Client: The target is the cell envelope biogenesis protein OmpA from Leptospira.

Target sequence: MESSSLEFAILFVAGSSELEKQSLDRLRENLNPSVFSQIGYITLIGSADASGHLTMNRRLVKERIRVVESYLFSLGFPKEKIRKIFLDPSFGRSPEERRLLRSVRIQYKIETLK

Starting binder: MELLKATFQPPDPNIPHDNYEAQKQYPALLGEKNGIYYAFYEFEGKKIEKSAPSTEDLFEKVKDHIE

Computed backbone of the complex, before any changes:
């Protein structure tokens, strides 16, 4: 059995759990019911830019993961196959680095029969 | 290699899906270098290092070691 490791990022609006528009398209393109049977576990890695209050930023990490998890559940992916990693907020060194910290990274393997 | 504080949360079949607070959580420092992921944590008074080429494999190694 062969497997391929895949990773992509879902970006969020600053200070919120609202997805950037392109992120919803990315979710739909990469993760949809047609591939679910080929996936074992999905790992969600949540992060936040540390500007502002630490407690609020830790809450954003949890909320952002919940948004992605709820998407997967709504399409029938089982919650018991979702693994979560909550990163403490980090301080980005540039506006682009801070934008990339406002994210959930999604990692999984697709199994192909051979 | 830069290390970030992290909390690993596997699903637990004995706990309702919606109950994040009741699920097991494993604190660790997470690092990445040259495409390899590292987890550093303490178990039974000893400092432990695990590594893997993916977070999925890393998660399994940490879970298998602690359980």
């Amino acid at each position: 059995m062969e497997s391929s490791s895949l990773e992509f990022a879902i970006l969020f609006v600053a200070g919120s759990s609202e997805l950037e528009k392109q992120s919803l398209d990315r979710l739909r393109e990469n993760l949809n019911p047609s591939v679910f049977s080929q996936i074992g576990y999905i790992t969600l890695i949540g992060s936040a830019d540390a500007s502002g209050h630490l407690t609020m930023n830790r809450r954003l990490v949890k909320e952002r993961i919940r948004v992605v998890e709820s998407y997967l559940f709504s399409l029938g992916f089982p919650k018991e196959k979702i693994r979560k990693i909550f990163l403490d907020p980090s301080f980005g060194r540039s506006p682009e680095e801070r934008r990339l910290l406002r994210s959930v990274r999604i990692q999984y393997k697709i199994e192909t029969l051979k | 290699m830069e290390l970030l504080k992290a909390t690993f949360q596997p699903p637990d079949p004995n706990i309702p899906h919606d109950n994040y607070e009741a699920q097991k959580q494993y604190p660790a420092l997470l690092g990445e270098k040259n495409g390899i992921y590292y987890a550093f944590y303490e178990f039974e008074g000893k400092k432990i290092e695990k590594s893997a080429p993916s977070t999925e494999d890393l998660f399994e190694k940490v879970k298998d070691h602690i359980e």

Consultant: All structures and binding effects here are computed, not measured.

Client: In the binder, Q9 pairs backbones with target K84 and rests on F86, P11 sits against target E80, I82 and R83, and H17 grazes target K79. Do Q9K, P11G and H17Y improve binding?

Consultant: No, predicted binding is far worse, with no dependable complex. Lysine may be repelled by K84, and glycine gives up proline's rigid packing surface.

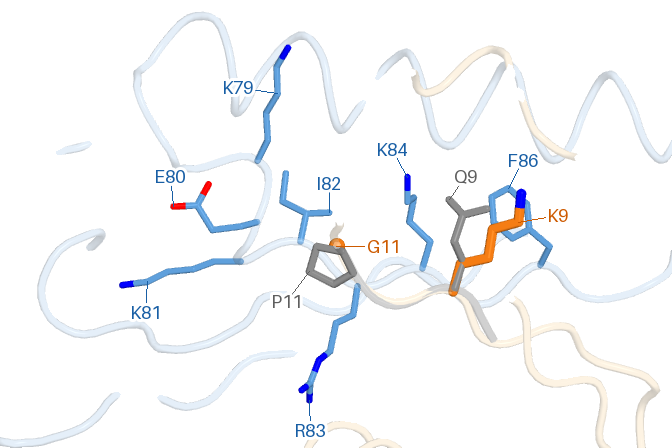
P11G and Q9K by target E80, I82, R83 and K84, with old side chains gray, new ones orange and target residues blue. Throughout, dashed lines are the polar contacts of just the one model drawn; only those that persist from model to model count as bonds in the text.

Client: Binder Q9 lies on target K84 and F86, E21 forms a salt bridge with target K62, and Y37 hydrogen-bonds to target Q107. Is a Q9R, E21I, Y37N variant a stronger or weaker candidate?

Consultant: Much weaker, the prediction suggests, and its placement is uncertain. Positive charge beside K84 is again a suspect, though the other swaps also remove polar partners.

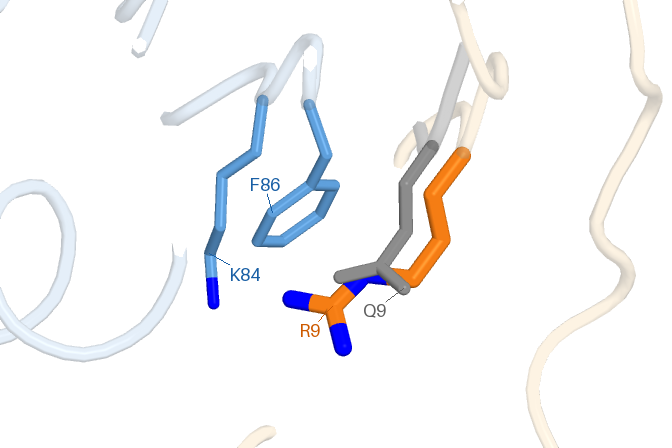
Q9R beside target K84 and F86.

Client: Binder Y20 rests on target R66 and K84 and hydrogen-bonds to E69. E21 pairs with target K62, and Q23 brushes target K84. What would you expect from Y20V, E21Y and Q23R?

Consultant: Probably weaker binding. None of the new residues keeps a lasting contact, so this loop seems to lose its hold on the target helix.

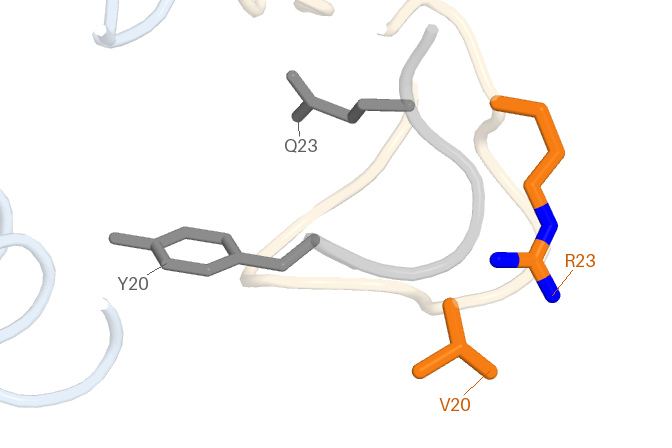
Y20V and Q23R, with the old binder overlaid on the new pose and no target residue close enough to draw.

Client: Besides Y20 at target R66, E69 and K84, the binder has S54 skimming target K109, and T55 against target I45 and hydrogen-bonded to Q107. Do Y20K, S54W and T55S help?

Consultant: No, modelled binding falls sharply, without a reliable pose. Lysine among R66 and K84 could be repelled, and serine lacks threonine's methyl group for packing.

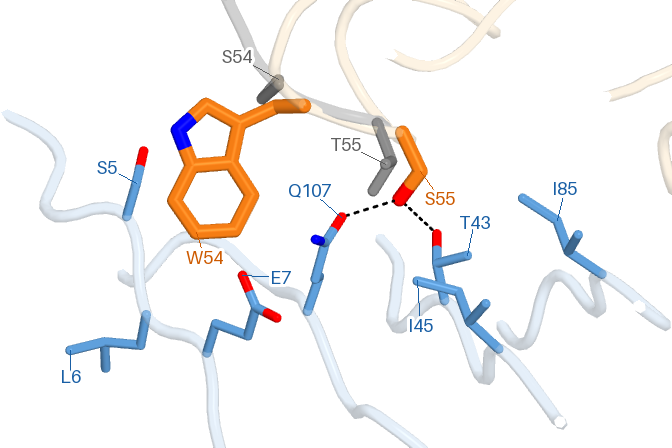
T55S and S54W near target E7, I45 and Q107.

Client: Would Y20M, L30V and S54A make a stronger candidate? Binder Y20 has those same partners, while L30 and S54 only graze target L87 and K109, respectively.

Consultant: A weaker one, by prediction. M20 hardly reaches R66, V30 still grazes L87, and A54 has no stable contact. Binder L4 gains target L87 and D88, but E21 loses its salt bridge. Methionine probably cannot replace tyrosine's ring and hydroxyl.

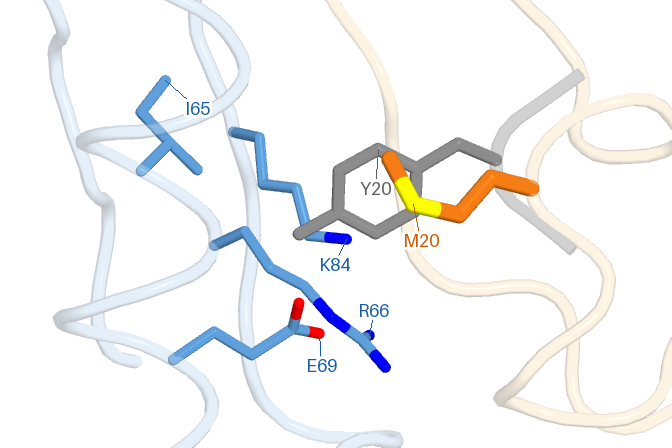
Y20M near target I65, R66, E69 and K84.

Client: Binder P11 sits against target E80, I82 and R83, H17 brushes target K79, and F59 lies on target R83 and I85. What should P11F, H17L and F59Y do?

Consultant: Probably weaken binding greatly, as no convincing complex emerges. Both replacements of P11 accompany this result, so proline may shape the loop, though neither is tested alone.

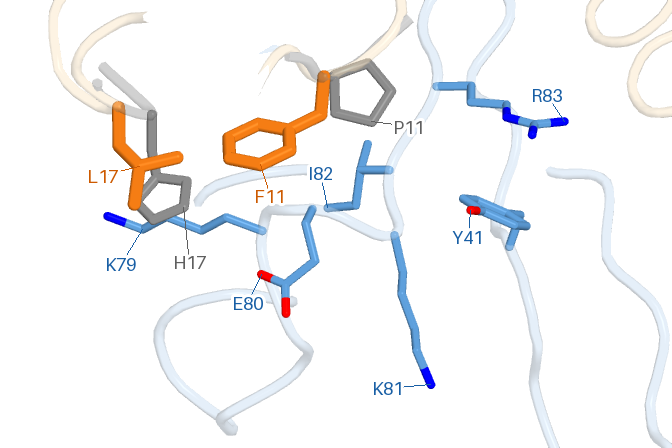
P11F and H17L near target K79, E80, I82 and R83.

Client: Binder A6 lightly touches target I85, F86 and L87, L30 skims target L87, and D57 pairs with target K109. Do A6E, L30H and D57N improve binding?

Consultant: No, predicted binding is much worse and the pose unreliable. Glutamate plausibly puts a charge against a hydrophobic stretch, while asparagine gives up the salt bridge.

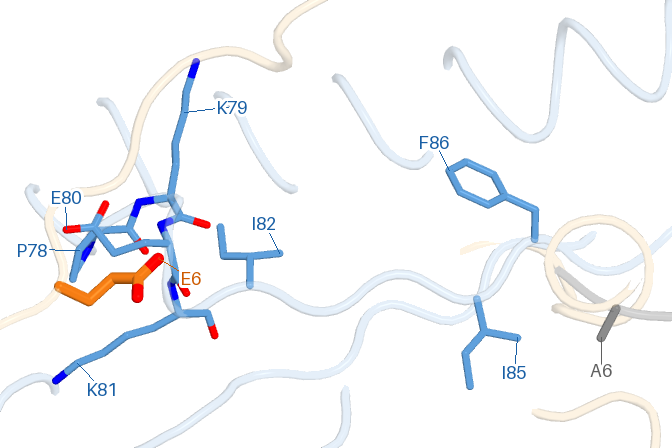
A6E near target I82, I85 and F86, with the variant overlaid on the earlier pose.

Client: Binder Q9 lies on target K84 and F86, and H17 grazes target K79. E56 rests on target K109, with its backbone hydrogen-bonded to target R83. Is Q9M, H17F, E56Q stronger or weaker?

Consultant: Stronger, the model suggests, and it becomes the baseline. M9 keeps glutamine's contacts. F17 settles on target E69, F73 and K79, while Q56 keeps the R83 bond and trades K109 for a hydrogen bond to Q107's backbone. The new aromatic packing is a plausible cause, but the swaps share the credit.

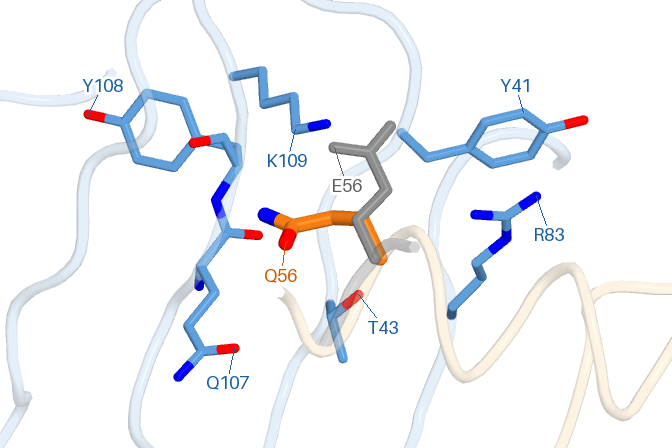
E56Q among target R83, Q107, Y108 and K109.

Client: Binder Q56 now bonds to target R83 and Q107, and F59 lies on target R83 and I85. What do you expect from Q56M and F59Y?

Consultant: Probably much stronger binding, so both enter the baseline. M56 lies against target S5 and Q107, and Y59 covers target I45 and I85. Binder L4 and A6 gain target D88 and L87, respectively, E60 takes over K109 from D57, and T55 loses its packing. The binder seems to reseat, with its ring on a more hydrophobic patch. F59Y's earlier poor showing may therefore reflect its companions.

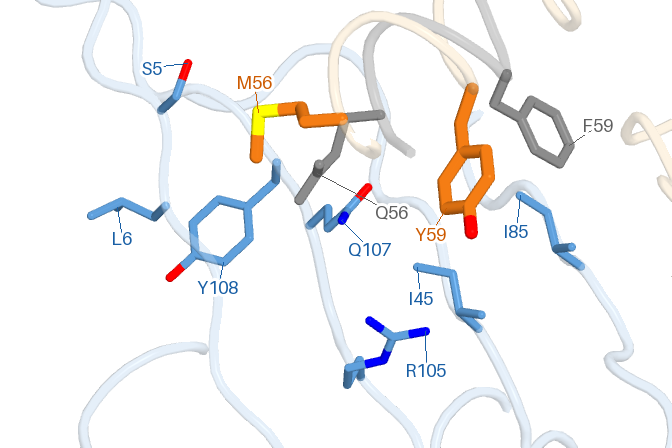
Q56M and F59Y near target S5, I45, I85 and Q107, with the old binder overlaid on the new pose.

Client: Binder M9 lies on target K84 and F86, M56 touches target S5 and Q107, and E67 forms a salt bridge with target R83. Do M9Q, M56Y and E67W help?

Consultant: No, computed binding drops steeply. Q9 keeps the same contacts, Y56 adds K109, and W67 still touches R83. However, the E67–R83 and E60–K109 salt bridges both vanish, which may leave this basic patch short of acidic partners.

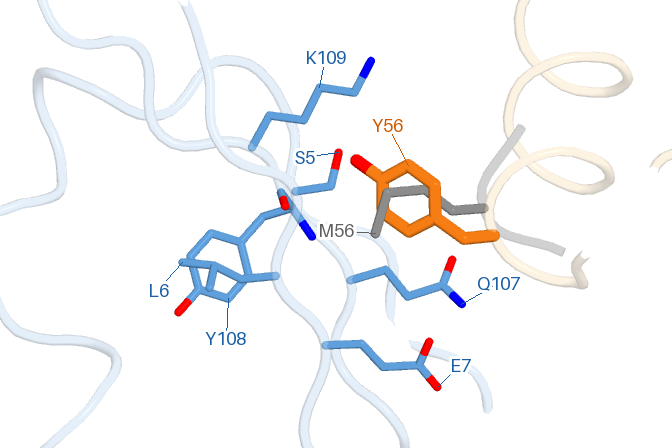
M56Y beside target S5, Q107 and K109.

Client: Binder T7 pairs backbones with target F86 and rests on it, F17 touches target E69, S70, F73 and K79, and E60 pairs with target K109. Is T7I, F17Y, E60D stronger or weaker?

Consultant: Neither; it is predicted to be about equivalent, so the baseline stays. I7 keeps F86, Y17 keeps all but S70, and D60 reaches both R83 and K109, while binder E67 packs less on R83. Preserving shape, ring and charge probably preserves the fit.

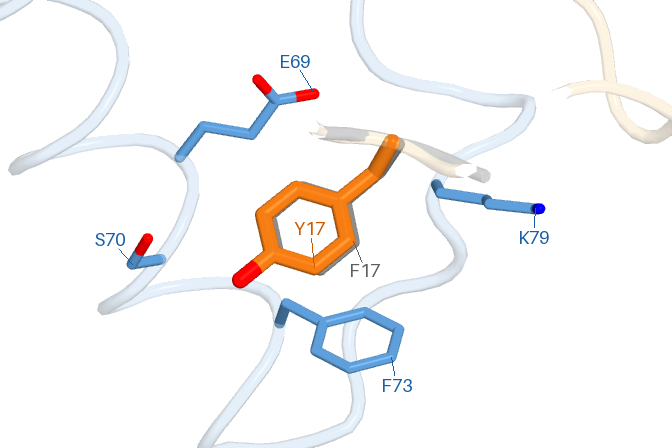
F17Y against target E69, S70, F73 and K79.

Client: Binder L4 lies on target L87 and D88. K5, close to target R58, pairs backbones with target D88, as T7 does with target F86. What would L4E, K5R and T7K do?

Consultant: Probably weaken binding severely, leaving no trustworthy pose. Glutamate near D88 invites repulsion, and lysine may suit F86 poorly, since β-branched residues such as threonine better support a strand.

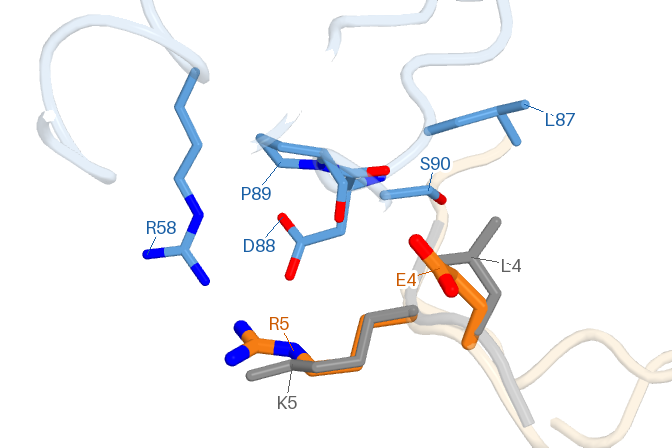
L4E and K5R near target R58, L87 and D88, with the variant overlaid on the earlier pose.

Client: Binder L4 touches target L87 and D88, and M9 touches target K84 and F86. Y20 now nestles among target I65, R66, K84 and F86, hydrogen-bonded to E69. Do L4V, M9R and Y20F improve binding?

Consultant: No, predicted binding is far poorer, with no settled placement. Arginine again puts positive charge by K84, and phenylalanine lacks the hydroxyl for E69. Either could be responsible, as could the shorter valine.

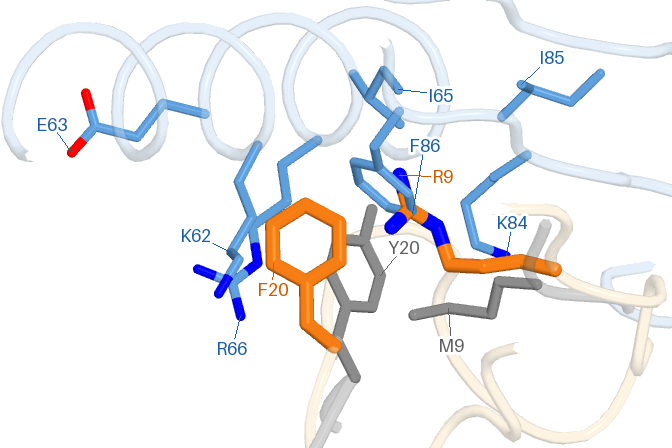
Y20F and M9R near target I65, R66, K84 and F86, with the variant overlaid on the earlier pose.

Client: Binder T7 rests on target F86, M56 touches target S5 and Q107, and K63 lies against the like-charged target R83. Is T7I, M56Q, K63F stronger or weaker?

Consultant: Stronger, the prediction indicates, and all three enter the baseline. I7 keeps the strand pairing, Q56 touches Q107 and hydrogen-bonds to target Y108's backbone, and F63 covers target R83 and I85, though binder E67 loses its packing on R83. Replacing a repelling charge with a ring likely helps, but that swap is not isolated.

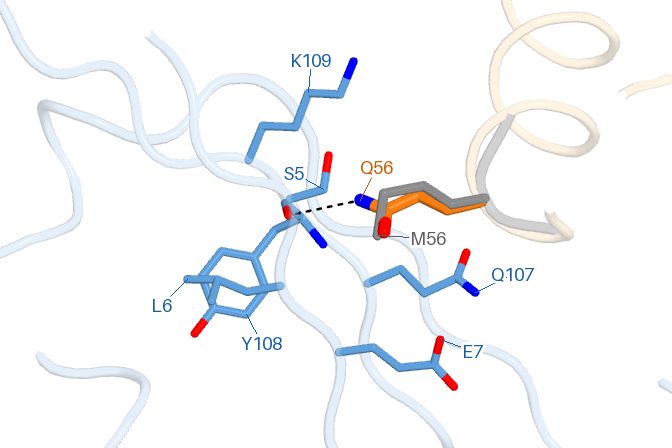
M56Q near target S5, Q107 and Y108.

Client: Binder I7 rests on target F86, Y20 spans target I65, R66, E69, K84 and F86, and F63 covers target R83 and I85. What do you expect from I7F, Y20H and F63Y?

Consultant: Probably weaker binding. F7 keeps its contacts, and Y63 and binder Q23 gain hydrogen bonds to target K84. H20 still bonds to E69 but no longer packs against I65 or K84, so the smaller ring may fill this site less well.

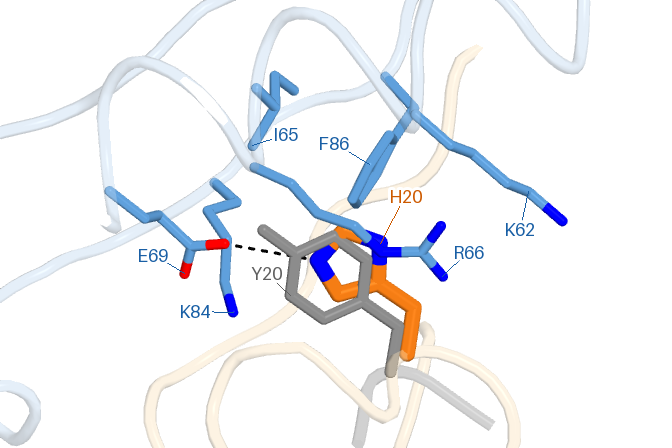
Y20H among target I65, R66, E69, K84 and F86.

Client: Binder K5 pairs with target D88 near R58, Q56 contacts target Q107 and Y108, and E60 forms a salt bridge with target K109. Do K5R, Q56F and E60L help?

Consultant: No, predicted binding stays about the same, and the baseline stands. R5 adds a salt bridge to D88, and F56 spreads over target S5, Q107, Y108 and K109. L60 merely grazes R83 and K109, so these gains may offset the lost polar bonds.

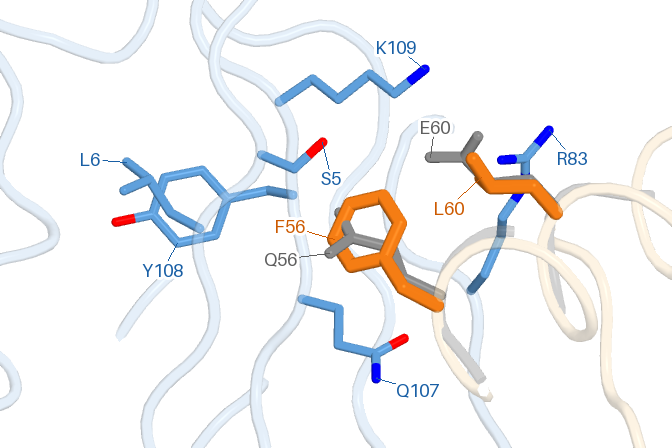
Q56F and E60L near target S5, R83, Q107 and K109.

Client: Which design is best overall, and what does this target want?

Consultant: The best carries T7I, Q9M, H17F, E56Q, F59Y and K63F, and is predicted to bind far better than the start.

Final binder: MELLKAIFMPPDPNIPFDNYEAQKQYPALLGEKNGIYYAFYEFEGKKIEKSAPSTQDLYEKVFDHIE

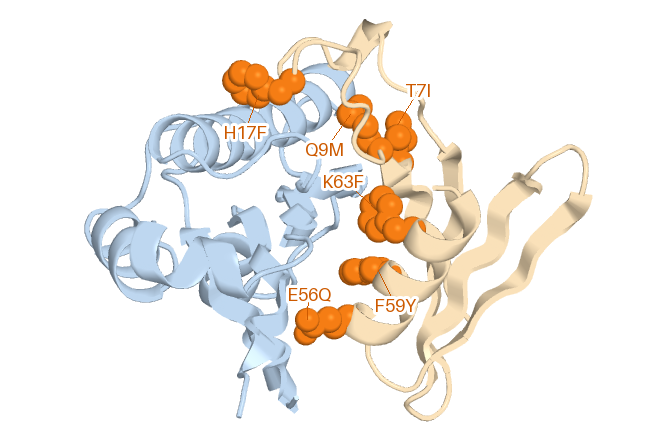
The final complex, with target pale blue, binder pale orange and changed side chains as orange spheres.

Consultant: The predictions favor a binder strand whose residues 5, 7 and 9 pair backbones with target D88, F86 and K84. It suits leucine at 4, alanine at 6, isoleucine or threonine at 7, and an uncharged residue such as methionine at 9.

In the binder's loop, they favor P11 against target I82, a phenylalanine or tyrosine at 17 against target F73, and tyrosine at 20, which combines broad packing with a bond to target E69. Every variant replacing Y20 fares worse.

On the binder's helix, they favor Y59 and F63 over target I45, I85 and R83, with acids at 60, 64 and 67 facing target K109 and R83. Position 56 is more permissive, accepting glutamine or methionine by target Q107.

They disfavor positive charge facing target K84 or R83, new charges at binder positions 4, 6 and 7, and replacing P11 or Y20. Because the swaps come in groups, each single-position preference remains an inference.